The binding site on the bacterial immunity protein Imm1 posed a mixed chemical problem: a binder had to cover aromatic side chains on the strands while accommodating loops that combine acidic, polar and hydrophobic residues. The starting binder was a helical miniprotein of 74 residues. None of these designs was made or assayed, and all structures and binding effects are predictions.

Target sequence: MGNWVERREFVPVSEPPAEMPEGIRIKYYSHGKTQELTADSLKRVLKKLRRGDWGDIYLADDPDMEDSYMQLESGKGLYALQYVKNVGVAGEETWWSTYDPDYLGSDEETDIDASDGQSIIFREYTTSDKETVMTAIEYFIHTGKLWDGIPWMKNWNEWVEE

Starting binder: MDAEEFIDILEELYEDGATVREIAEAVSVFLESTDDDDEIKRLLELLEERIGRRGNPYFYFYLVRVVVKFIQRR

The first candidate put phenylalanine in place of binder Tyr14, which touched target Gln118, and histidine in place of Arg21, which formed a salt bridge with target Glu109 and lay against Ile120. The pair was computed to be strongly unfavorable. Phe14 preserved the tyrosine's contacts, whereas His21 offered Glu109 only a hydrogen bond, making the lost charge pair the likelier cause.

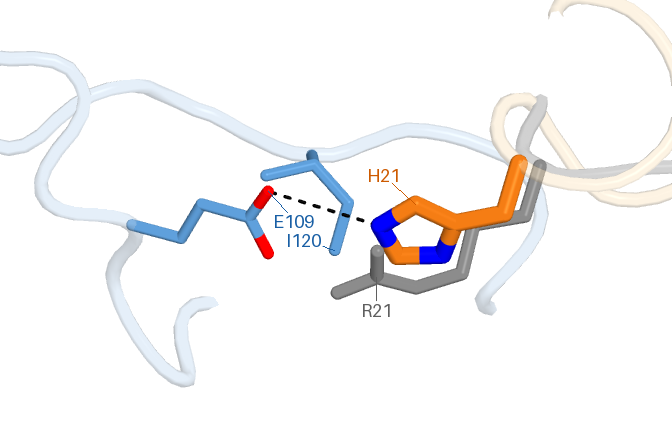
Histidine (orange) in place of Arg21 (gray), with target Glu109 and Ile120 in blue. The close-ups each come from a single predicted structure, whose polar contacts are dashed; the discussion ignores those that don't recur across predictions.

Next came isoleucine in place of Val20, which contacted the target's Gln118–Ile120 loop, and glutamate in place of Arg65, which paired with target Asp107 and Glu124 and rested on Phe122. The computed effect was highly unfavorable. No reliable binding geometry emerged, although repulsion between glutamate and the acidic patch is plausible.

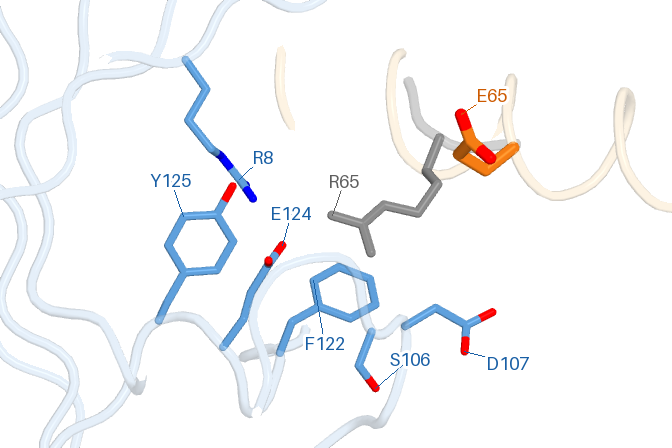
Glutamate in place of Arg65, with target Asp107, Phe122 and Glu124.

Asparagine in place of the salt-bridging Arg65 was combined with threonine in place of Gly17, which grazed target Gln118. Relative to the parent sequence, this was computed to be markedly unfavorable. Thr17 remained peripheral, and Asn65 kept Phe122 but lost both salt bridges, suggesting that packing alone was insufficient there.

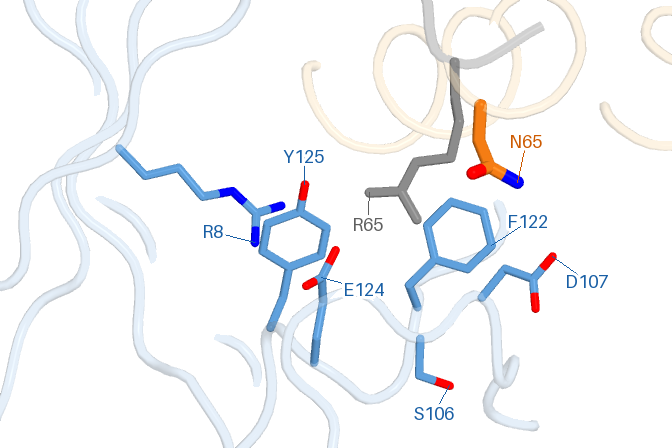
Asparagine in place of Arg65, with target Asp107, Phe122 and Glu124.

Another candidate had glycine in place of Asp37, which touched target Met1, and isoleucine in place of Lys69, which paired with target Asp107. It was computed to be strongly unfavorable. Both new residues made only marginal contact. The missing salt bridge may have mattered, as may glycine's tendency to loosen a helix.

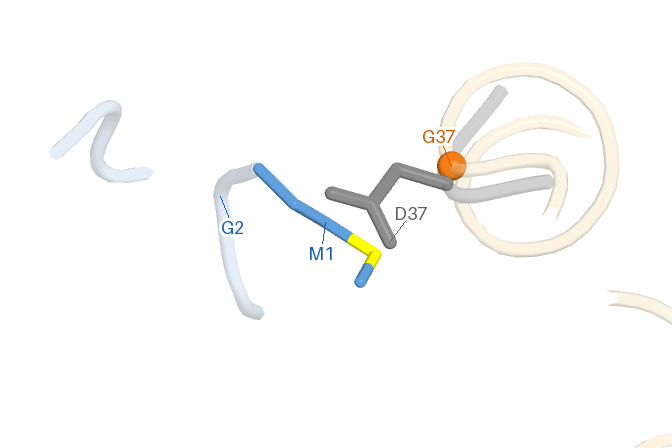
Glycine in place of Asp37, with target Met1 and Gly2.

Glycine in place of Arg53, the partner of target Glu93, accompanied glutamine in place of Arg65, the partner of Asp107 and Glu124. The calculation found this unfavorable by a wide margin. The binder could not be placed with confidence, perhaps because it had lost positive charge at separate acidic sites.

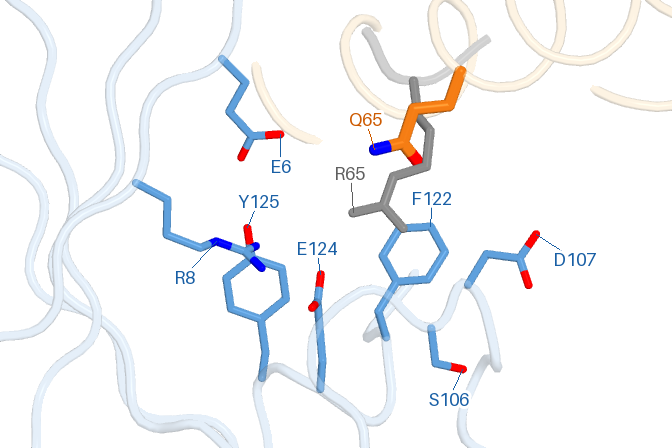
Glutamine in place of Arg65, with target Asp107, Phe122 and Glu124.

Tryptophan in place of Val20, whose backbone bonded to that of target Gln118, came with asparagine in place of Glu49, which had no stable contact. Together they were computed to be very unfavorable. Trp20 reached target Glu109 and shifted its backbone bond to Gly117, while binder Arg21 left target Ile120. The bulky indole may have crowded its neighbor.

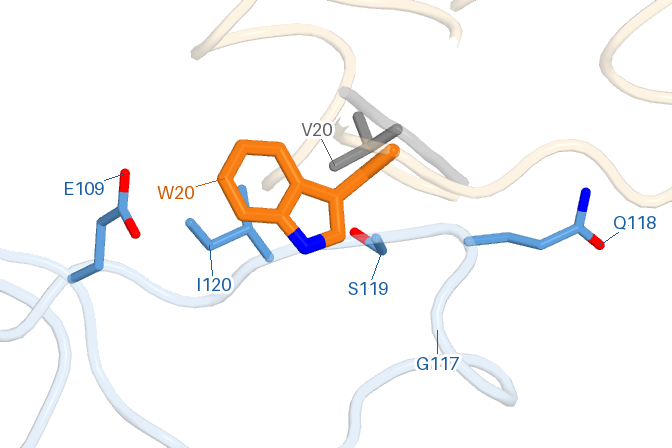
Tryptophan in place of Val20, with target Glu109 and the Gly117–Ile120 loop.

In helix 3, methionine was tried in place of Leu44, which lay against target Trp4, and glutamine in place of Glu48, which skimmed Trp4 and Gly91. This combination was computed to be favorable and became the parent sequence. Met44 retained Trp4 and added target Asn157, while Gln48 hydrogen-bonded to the side chain and backbone of Asn157. An amide can donate hydrogen bonds that a carboxylate cannot, which may have helped, though neither mutation was assessed alone.

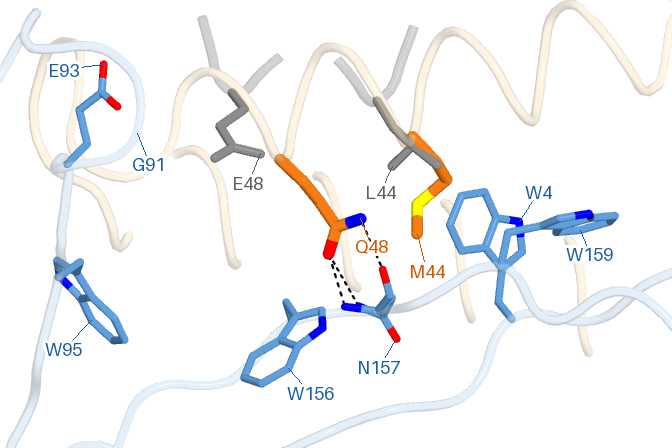
Glutamine in place of Glu48 and methionine in place of Leu44, with target Trp4, Trp156 and Asn157.

The new parent sequence received glutamate in place of Lys41, which lay across target Trp4 and Trp159, and leucine in place of Ile51, which touched Trp95. The computed result was strongly unfavorable. The binder shifted, Glu41 kept only Trp159, and Leu51 had no lasting partner. Reduced coverage of the tryptophans probably contributed.

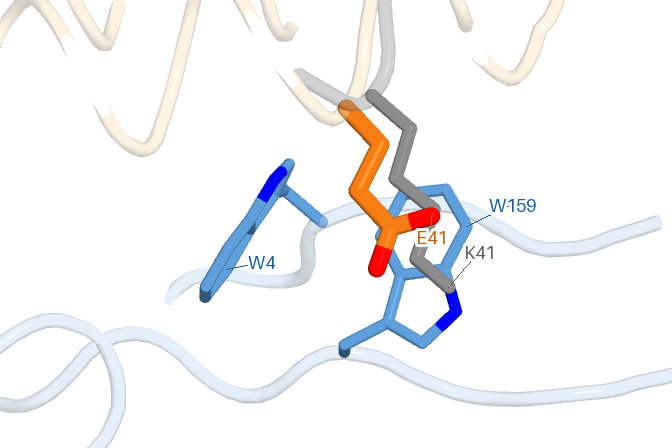
Glutamate in place of Lys41, with target Trp4 and Trp159 and the earlier binder superimposed on the new pose.

Aspartate in place of the same Lys41 was paired with phenylalanine in place of Tyr62, which hydrogen-bonded to target Glu109 and also covered Ile120 and Phe122. These mutations were computed to be highly unfavorable. Asp41 lost Trp4, Phe62 lost Glu109, and binder Gln48 gave up its bonds to target Asn157. Either lysine's long cationic chain or tyrosine's hydroxyl could have been important.

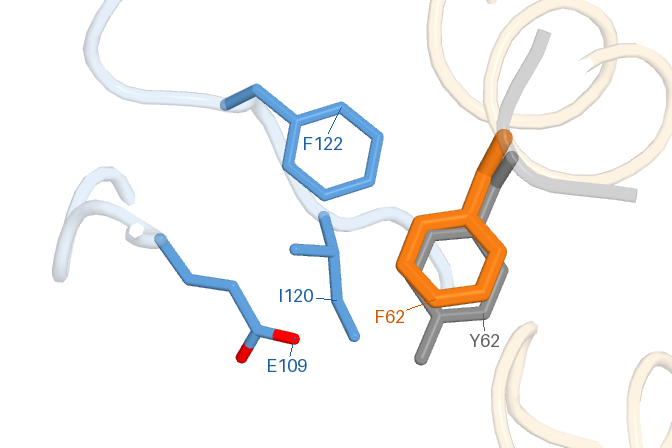
Phenylalanine in place of Tyr62, with target Glu109, Ile120 and Phe122.

In helix 4, histidine was put in place of binder Tyr58, which contacted target Ala80, Gln82, Trp95, Ile121 and Tyr125 and hydrogen-bonded to Ser97. It came with lysine in place of Arg65, still paired with target Asp107 and Glu124. Computed to be favorable, both mutations were carried into the parent sequence. His58 kept Gln82 and Ile121, and Lys65 lay against Asp107 and Phe122 without the former salt bridges. These local contacts did not explain the gain. Smaller side chains may have let the binder's loops settle, since Thr19 met target Gly117 and the backbones of Gly52 and Gly55 bonded to target Tyr69 and Tyr58, respectively.

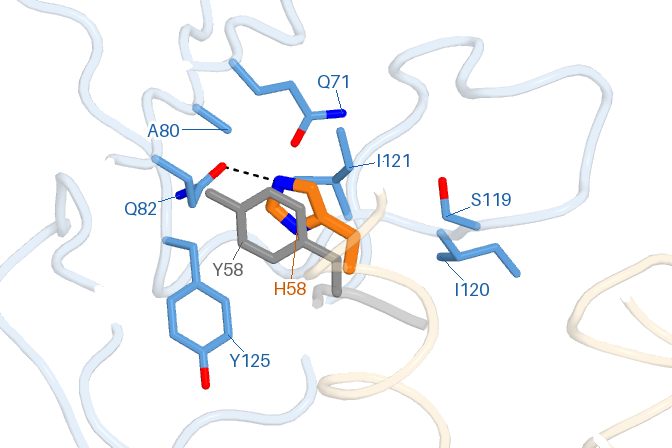
Histidine in place of binder Tyr58, with target Ala80, Gln82, Ile121 and Tyr125.

The following candidate had phenylalanine in place of Arg21, the partner of target Glu109, and alanine in place of Arg53, by then only brushing Val87 and Glu93. Its computed effect was sharply unfavorable. Phe21 retained target Ile120 and Ala53 met Val87, so the broken Glu109 salt bridge seemed the main liability.

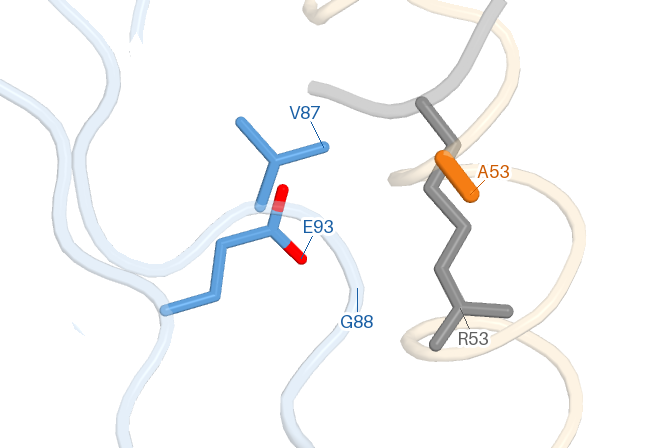
Alanine in place of Arg53, with target Val87, Gly88 and Glu93.

Lysine in place of Glu49, at the fringe of target Glu93, was combined with leucine in place of Ile71, which touched Trp4. The change was computed to be essentially neutral and was not retained. Lys49 stayed marginal and Leu71 still met Trp4, consistent with some tolerance at both positions.

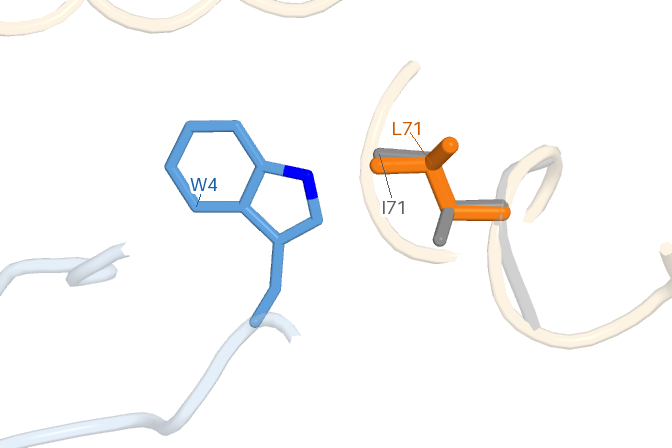
Leucine in place of Ile71, with target Trp4.

Leucine was then put in place of Gln48, which engaged target Trp156 and Asn157, and alanine in place of Lys69, which paired with Asp107. This was computed to be strongly unfavorable. Leu48 lay instead against target Ala90 and Trp95, and Ala69 lacked a steady contact. The new hydrophobic packing apparently could not replace the lost hydrogen bonds and salt bridge.

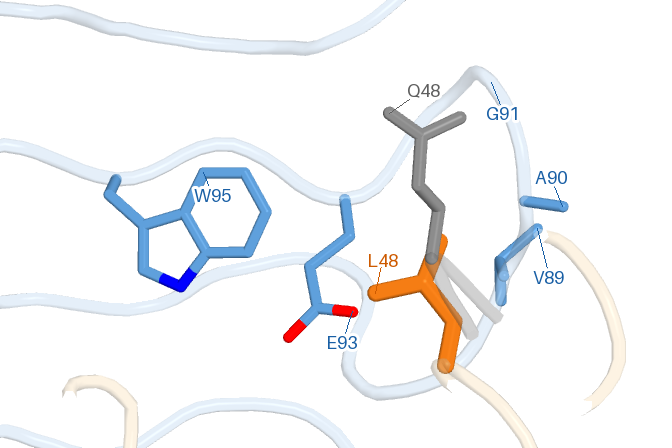
Leucine in place of Gln48, with target Ala90 and Trp95 and the earlier binder superimposed on the new pose.

Methionine in place of Arg21, at target Glu109 and Ile120, came with phenylalanine in place of Lys65, at Asp107 and Phe122. The computed outcome was very unfavorable. Each replacement kept its hydrophobic partner and lost its acidic one, pointing to a role for positive charge at one or both sites.

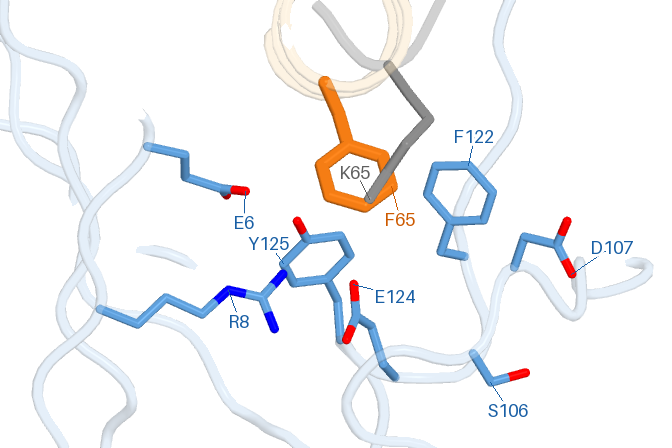
Phenylalanine in place of Lys65, with target Asp107, Phe122 and Glu124.

Asparagine in place of Gly17, loosely adjacent to target Gln118, accompanied phenylalanine in place of Tyr62, which bonded to Glu109. The pair was computed to be markedly unfavorable. Asn17 remained peripheral, but the binder moved and Phe62 lay against target Glu73, Ile120 and Ile121. Both candidates containing Phe62 lost the Glu109 hydrogen bond, implicating the hydroxyl without isolating it.

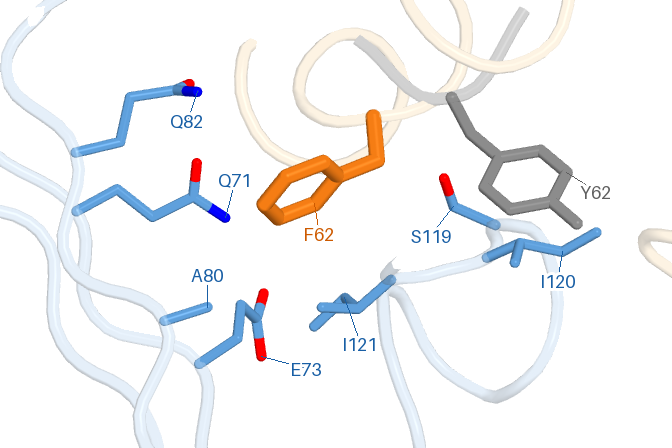
Phenylalanine in place of Tyr62, with target Glu73, Ile120 and Ile121 and the earlier binder superimposed on the new pose.

Tyrosine was tried in place of Phe59, which lightly touched target Gln118 and Ser119, with tryptophan in place of Val68, which grazed Asn157. The computed effect was strongly unfavorable. Tyr59 engaged Gln118 and Ser119 more fully, while Trp68 scarcely reached target Trp4. Neither contact explained the penalty, though elsewhere the binder lost contacts with target Gly117, and its Lys41 left Trp4.

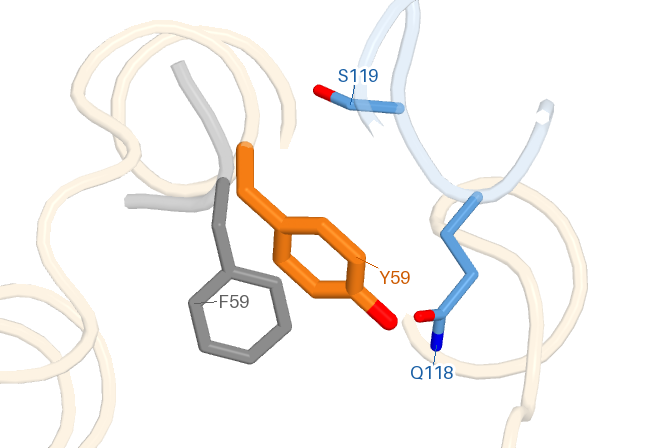
Tyrosine in place of Phe59, with target Gln118 and Ser119.

The best design overall carried methionine in place of Leu44, glutamine in place of Glu48, histidine in place of Tyr58 and lysine in place of Arg65. It was computed to be far more favorable than the starting binder, with a confidently predicted interface.

Final binder: MDAEEFIDILEELYEDGATVREIAEAVSVFLESTDDDDEIKRLMELLQERIGRRGNPHFYFYLVKVVVKFIQRR

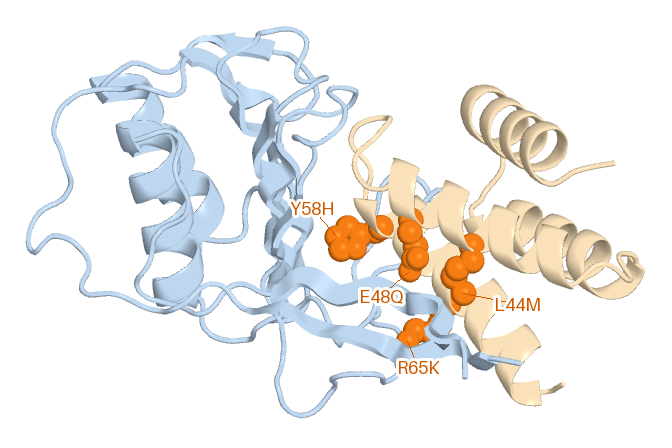
The final complex, with Imm1 in pale blue, the binder in pale orange and side chains that differ from the start as orange spheres.

Because mutations came in pairs, the preferences of individual positions remain inferences. The predictions favored positive side chains facing the target's acidic loops: binder Arg21 at Glu109, and Lys65 and Lys69 at Asp107. They also favored tyrosine at binder position 62, joining a hydrogen bond to target Glu109 with packing against Ile120 and Phe122. Around target Trp4, Asn157 and Trp159, the preferred binder offered long chains at Lys41 and Met44 and an amide at Gln48. Binder Ile51 and Phe61 covered target Trp95, a compact Val20 fitted the target's Gly117–Ile120 loop, and histidine sufficed at binder position 58. The predictions argued against removing positive charge at binder positions 21, 65 or 69, placing an acid at 41 or leucine at 48, deleting the hydroxyl at 62, and adding bulk at 20 or 68.